# Side-chain changes in a minibinder against a bacterial MarR family protein

Target, a bacterial MarR family protein: MSKVTSQAQPASKAGTAGTAEPTNRWTFLTNHAHVLILLHGNPDMVLREVALQVGITERGVQRIVLDLEEGGFIRREKVGRKNHYHVLTEQRLRHPIEAHRSIGDLFKLITG

Starting minibinder: QSKAEMKAELQRDIDWLTSIRAEAQENAAFLEGQGNPKDAGNIDMLRRLIKGASTELVKTKARKAAL

Modelled complex:
């Protein structure tokens, strides 16, 4: 039941072009955005600590990081034993209604 | 840039901000209803997003109305 609680609808529908409210955007506004904000503020944070701060499993964070990389919102680089994350704040949001805005524009709404 | 083009750009921003706020309100209400203390950080983030989107909506609608 937790899937429904974090998402209003079934999991993402790729290729949604209109004003639809896809479940992946719901996930983005909660856990995905939280992960991005943490990695933006601390690029060397280990994913176990990210999981503790977001309040989800480490495997859930790993899945989110993969989603964010595939979406072009982050890039990772290995530095010794740690990953270093680069949040691409100029990356355009993927939903058609928000394609003219960047992830940095979203962060500004949160931080002011 | 023509007034019609400027109004269209402002309308796209209004649509974006409206959608973001509505989704954040829905998510925050859902998480608040769950009562899980671990969601406090996410609820705070969603409340900040609602406030920021509301503020930008007022400004953006005023800019459009002034054209």
């Amino acid at each position: 039941m937790s899937k429904v609680t974090s998402q209003a609808q079934p999991a993402s529908k790729a290729g949604t072009a209109g004003t639809a409210e896809p479940t992946n955007r719901w996930t983005f506004l909660t856990n995905h955005a939280h992960v991005l904000i943490l990695l933006h503020g601390n690029p060397d944070m280990v994913l176990r600590e990210v999981a503790l701060q977001v309040g989800i499993t480490e495997r859930g964070v790993q899945r989110i990081v993969l989603d964010l990389e595939e979406g072009g919102f982050i890039r990772r680089e290995k530095v010794g034993r740690k990953n270093h994350y680069h949040v691409l704040t100029e990356q355009r949001l993927r939903h058609p209604i928000e394609a003219h805005r960047s992830i940095g524009d979203l962060f500004k709404l949160i931080t002011g | 840039q023509s007034k019609a083009e400027m109004k269209a750009e402002l309308q796209r921003d209004i649509d974006w901000l409206t959608s973001i706020r509505a989704e954040a309100q829905e998510n925050a209400a859902f998480l608040e209803g769950q009562g899980n203390p671990k969601d406090a950080g996410n609820i705070d983030m969603l409340r900040r997003l609602i406030k920021g989107a509301s503020t930008e909506l007022v400004k953006t609608k005023a800019r459009k109305a002034a054209l």

All structures here are computed rather than measured, so every effect on binding is a prediction.

## R12K and D15N

Together, R12K and D15N in the binder's first helix are predicted to be helpful. Arg12 only grazes the target's His100, and Asp15 its Ile97, whereas Lys12 and Asn15 rest against those residues. The binder's Trp16 also gains a hydrogen bond to target Glu98. A closer fit along this target loop may explain the gain, though this design cannot separate the two changes. Both enter the baseline, the best design so far.

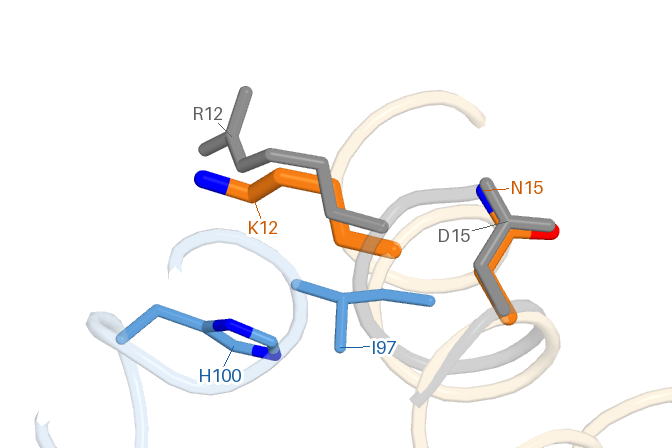
R12K and D15N beside target Ile97 and His100, with old side chains in gray, new ones in orange and target residues in blue. Throughout, dashed lines are the polar contacts of just the one model drawn; some don't hold up in repeat predictions, and the text doesn't count them.

## I20L

With I20L, also in the first helix, the modelled interface improves greatly. Ile20 makes only glancing contact with the target's Glu98, Leu106 and Leu109, while Leu20 settles against Leu106. Leucine branches farther from the backbone than isoleucine, which probably puts the same nonpolar bulk within better reach of the target helix. The change is kept.

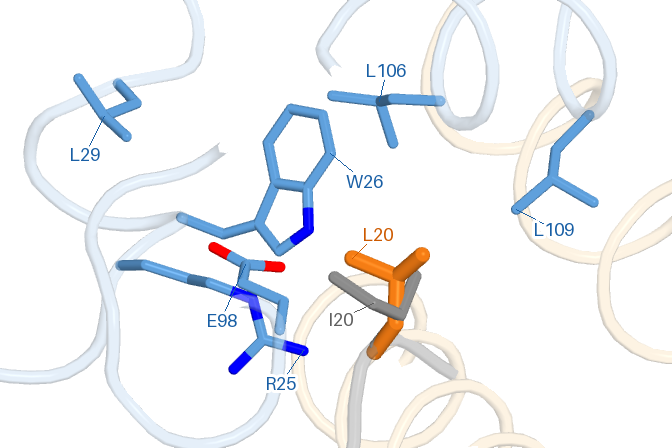
I20L among target Arg25, Trp26, Leu29, Glu98, Leu106 and Leu109.

## A53L

Predicted binding is much weaker after A53L in the second helix. Ala53 lightly touches target Leu109, and with leucine in its place the binder has no reliable position on the target. There may be too little room for a larger side chain.

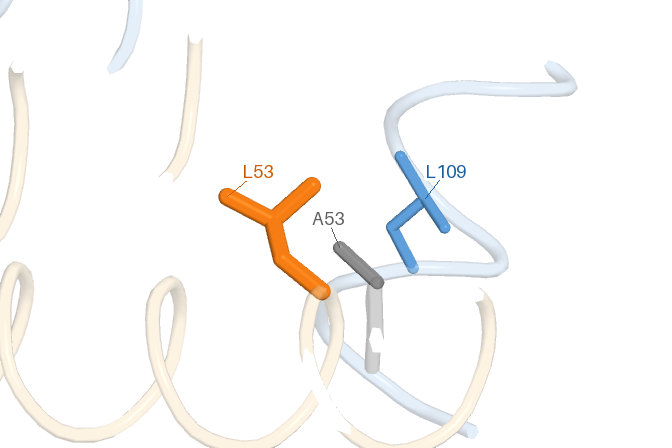
A53L next to target Leu109.

## K12L

K12L is predicted to be harmful. Leucine lies against target His100 as lysine does, and binder Trp16 even gains packing with target Leu93 and Leu106, so the contacts do not explain the loss. Lysine's flexible chain and polar tip may suit this partly charged loop better. Lys12 stays.

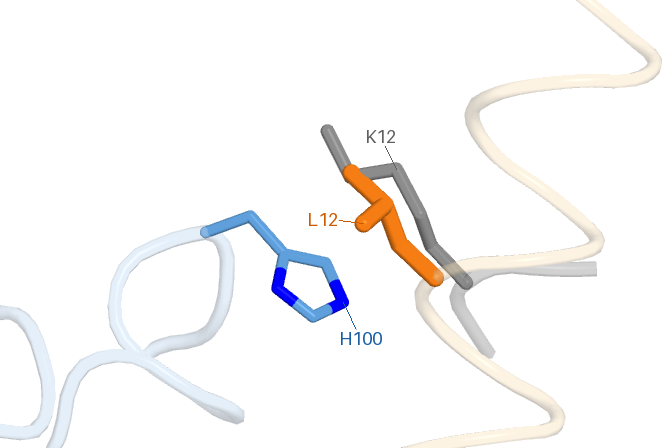
K12L next to target His100.

## D13E

The modelled interface deteriorates sharply with D13E in the first helix. Asp13 forms a hydrogen bond with target His100 and a salt bridge with Arg101, but the glutamate design yields no trustworthy complex. Since the charge is unchanged, the extra methylene probably carries the carboxylate out of register with these partners.

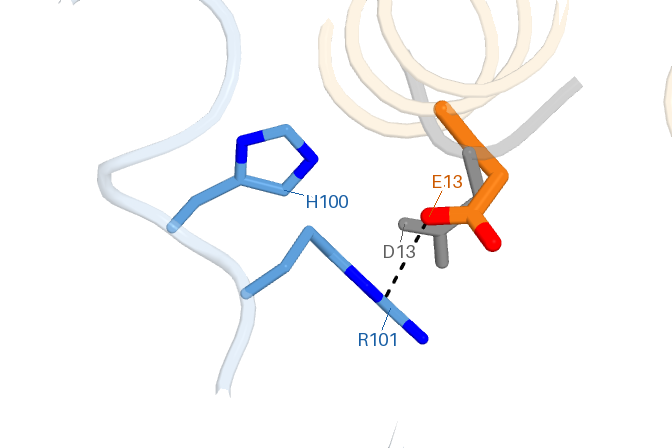
D13E with target His100 and Arg101.

## A53P

A53P is predicted to be very harmful. Alanine's light contact with target Leu109 gives way to a complex too uncertain to interpret. Proline lacks the backbone hydrogen that a helix uses for bonding, and it may distort the second helix. Taken with the leucine result, this suggests a site for a small residue that favors helices.

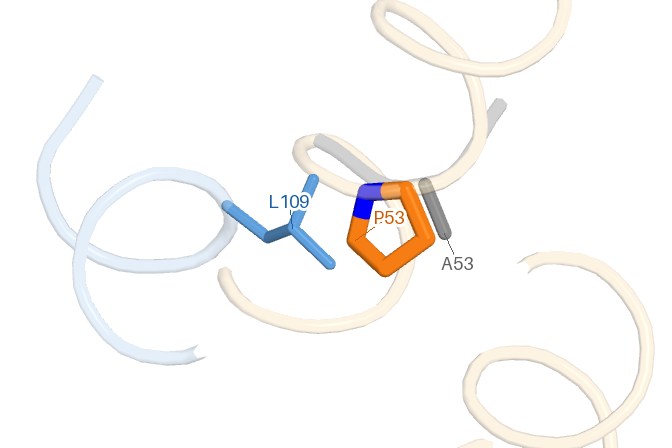
A53P laid onto the earlier design's pose, near target Leu109.

## L49I

L49I, in the second helix, makes predicted binding far weaker. Leu49 nestles against the target's Leu109 and Ile110, whereas the isoleucine design cannot be placed with confidence. The two side chains are isomers, so shape is the likely cause: branching next to the backbone may fit this patch poorly.

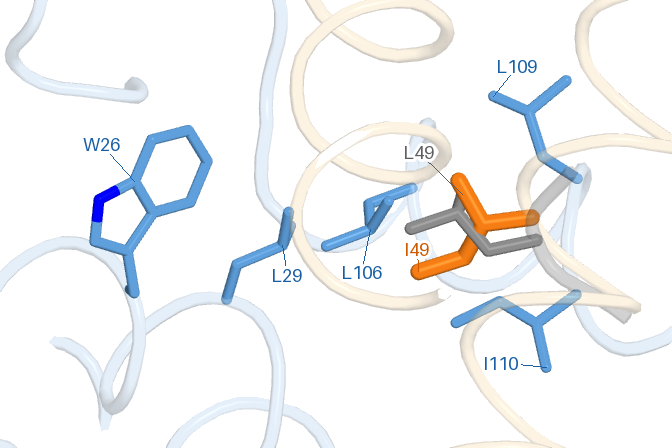
L49I among target Trp26, Leu29, Leu106, Leu109 and Ile110.

## N36R

The modelled interface improves with N36R, in the loop between binder helices. Neither asparagine nor arginine keeps a lasting contact with the target, but binder Asn42 gains a hydrogen bond to the backbone of target Val54. The effect may be indirect, with the loop adjusting how the second helix sits. Arg36 joins the baseline.

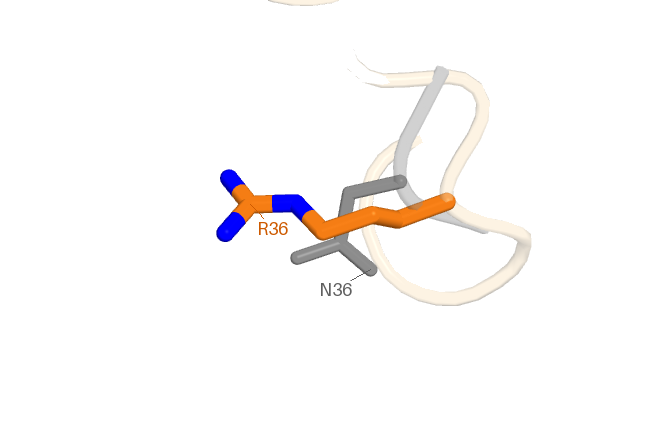
N36R, with no target residue near enough to draw.

## L17F and L31H

Combining L17F and L31H in the first helix leaves predicted binding much weaker. Phe17 lies against target Leu109 as Leu17 does, while His31 gives up Leu31's faint contact with target Thr30. Hydrogen bonds from binder Ser19 to target Arg25 and from binder Asn27 to target Thr30 also disappear. Added bulk at 17 or added polarity at 31 could shift the helix, but neither can be singled out.

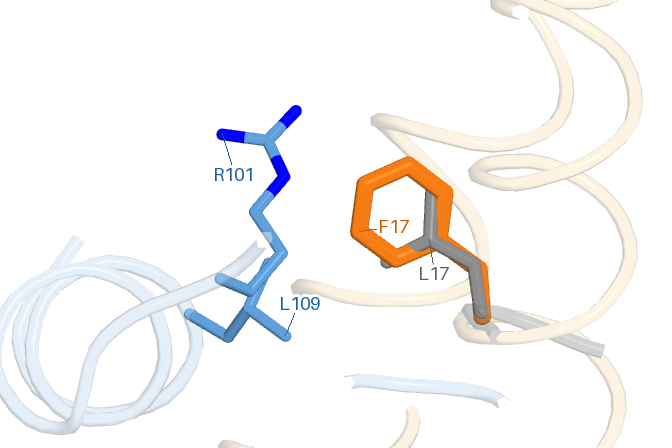
L17F with target Arg101 and Leu109.

## R47K

R47K, in the second helix, is predicted to be harmless, with no clear gain. The positive charge remains, and neither side chain engages the target consistently. Binder Ser19 loses its hydrogen bond to target Arg25, apparently at little cost. The baseline keeps Arg47.

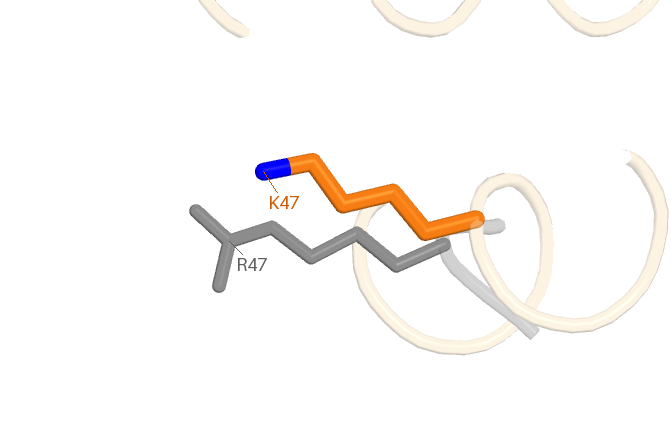
R47K, with no target residue within drawing range.

## L46K

With L46K in the second helix, the modelled interface deteriorates severely. Leu46 only brushes target Thr30 in the baseline, yet the lysine design has no dependable bound arrangement. A charge may be hard to accommodate so near the interface, or leucine may support the binder's own fold.

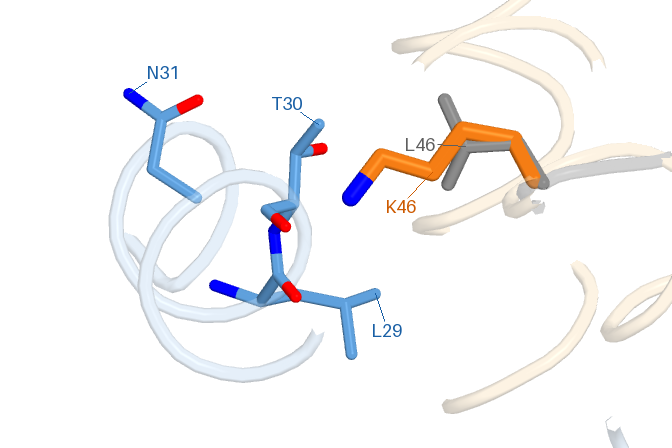
L46K superimposed on the earlier design's pose, near target Leu29, Thr30 and Asn31.

## T18I and R47K

Predicted binding is essentially unchanged when T18I in the first helix accompanies R47K. Neither position holds a stable target contact before or after. Target Arg25 loses both its hydrogen bond with binder Ser19 and its salt bridge with binder Glu23, which suggests that these links contribute little. Neither change is carried forward.

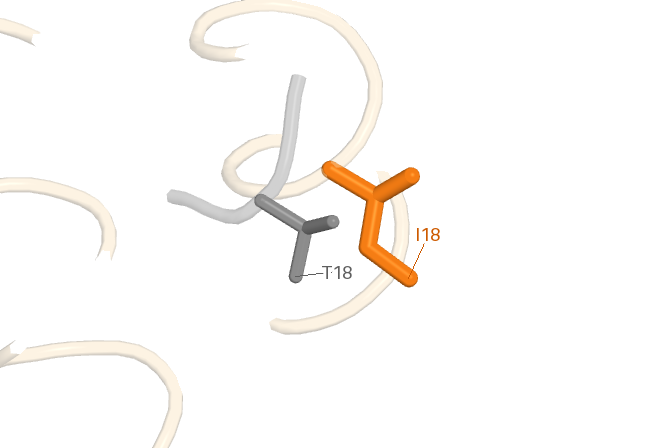
T18I, with no target residue close enough to show.

## A24V

A24V in the first helix is predicted to be strongly harmful. Ala24 just reaches target Leu29, while the larger valine has no persistent target contact. Binder Trp16 loses its hydrogen bond to target Glu98, and binder Ser19 and Glu23 lose their links to target Arg25. Valine is branched and less suited to helices, so it may disturb how this helix sits.

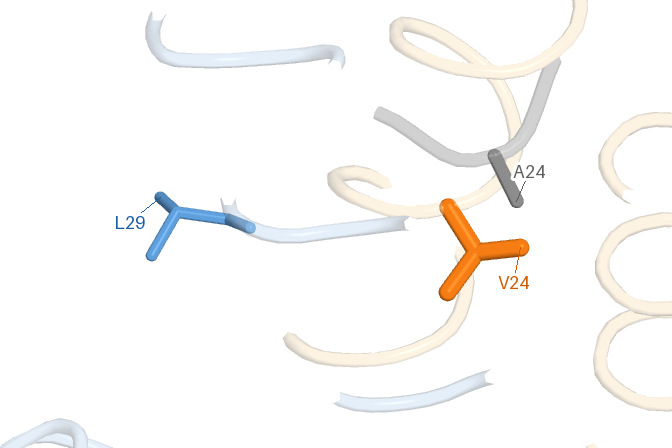
A24V next to target Leu29.

## L49E

Predicted binding becomes far weaker with L49E. In this baseline Leu49 fits against the target's Leu29, Leu109 and Ile110, and with glutamate no convincing complex emerges. Burying a carboxylate among these nonpolar groups is probably costly. Alongside L49I, the result suggests that both hydrophobicity and shape matter here.

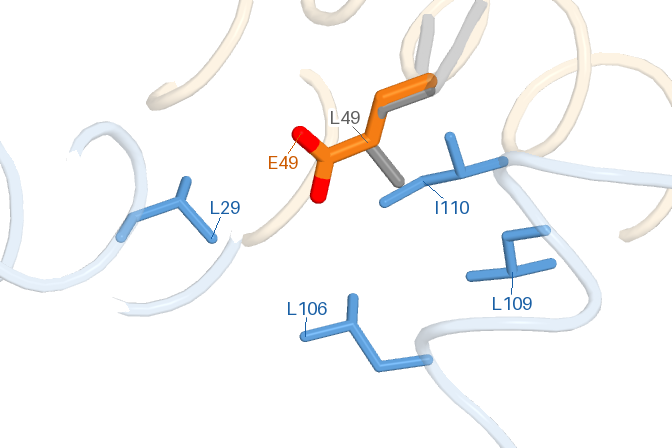
L49E laid onto the earlier design's pose, among target Leu29, Leu106, Leu109 and Ile110.

## N15D

N15D, which restores the starting residue, is predicted to be harmless. Both side chains only skim target Ile97 here, and the bond from binder Ser19 to target Arg25 again lapses without evident penalty. This points to R12K as the likelier source of the first design's gain, although the baseline has since changed. Asn15 is retained.

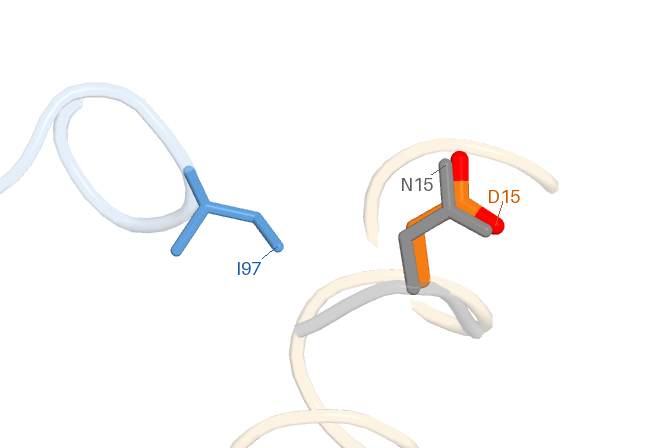
N15D next to target Ile97.

## R48V

The modelled interface deteriorates greatly with R48V in the second helix. Valine, like arginine, lies against target Ile110, so the local contact does not account for the loss. Farther away, binder Ser19 and Glu23 lose their links to target Arg25, and binder Asn27 its hydrogen bond to target Thr30. A short, branched residue may alter how the helices meet the target. Arg48 stays.

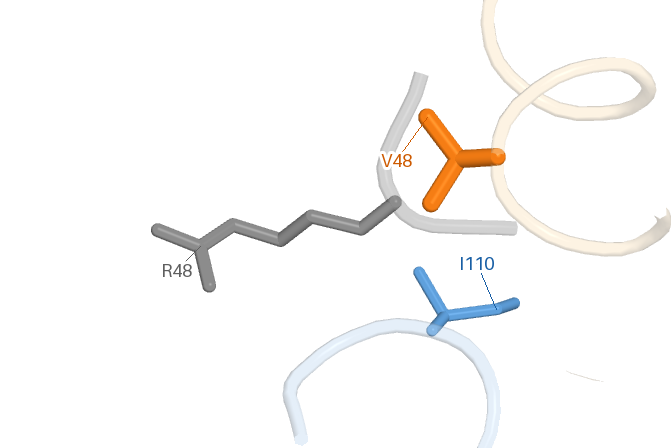
R48V next to target Ile110.

## R12K, D15N, I20L and N36R together

The best design carries these four changes. Its interface is modelled with confidence, and its predicted binding is much stronger than that of the starting design.

Final minibinder: QSKAEMKAELQKDINWLTSLRAEAQENAAFLEGQGRPKDAGNIDMLRRLIKGASTELVKTKARKAAL

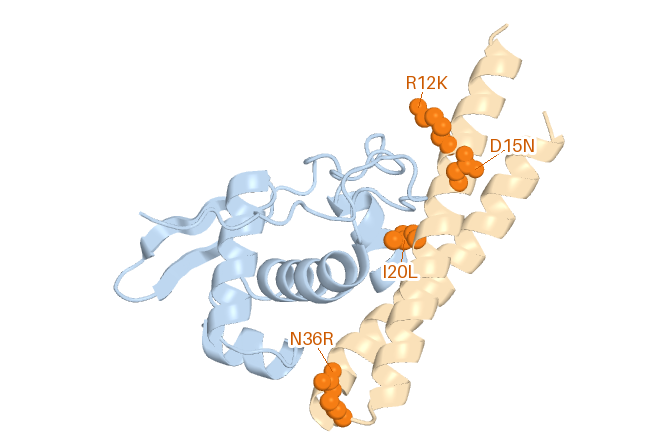
The whole final complex, with the target in pale blue, the binder in pale orange and the side chains from R12K, D15N, I20L and N36R as orange spheres.

## What this target wants from a binder

The predictions favor closely fitted nonpolar side chains against the target's Leu29, Leu106, Leu109 and Ile110, with leucine preferred to isoleucine at binder positions 20 and 49. The binder's Trp16, Leu17 and Met45 extend this packing, though none is varied alone.

At the target's His100 and Arg101, the preferred binder residues are lysine at 12 and the short acid aspartate at 13. Binder Asn27 forms hydrogen bonds with target Trp26 and Thr30, and binder Asn42 with target Asn31, His34 and the Val54 backbone, although neither asparagine is tested directly. Arginine is favored over valine at binder position 48 and over asparagine in the loop at 36.

Binder positions 15, 18 and 47 tolerate the changes tried, and the polar links to target Arg25 appear dispensable. The predictions argue against replacing the binder's small Ala24 or Ala53 with bulkier residues, putting charge at 46 or 49, lengthening the acid at 13, or pairing Phe17 with His31.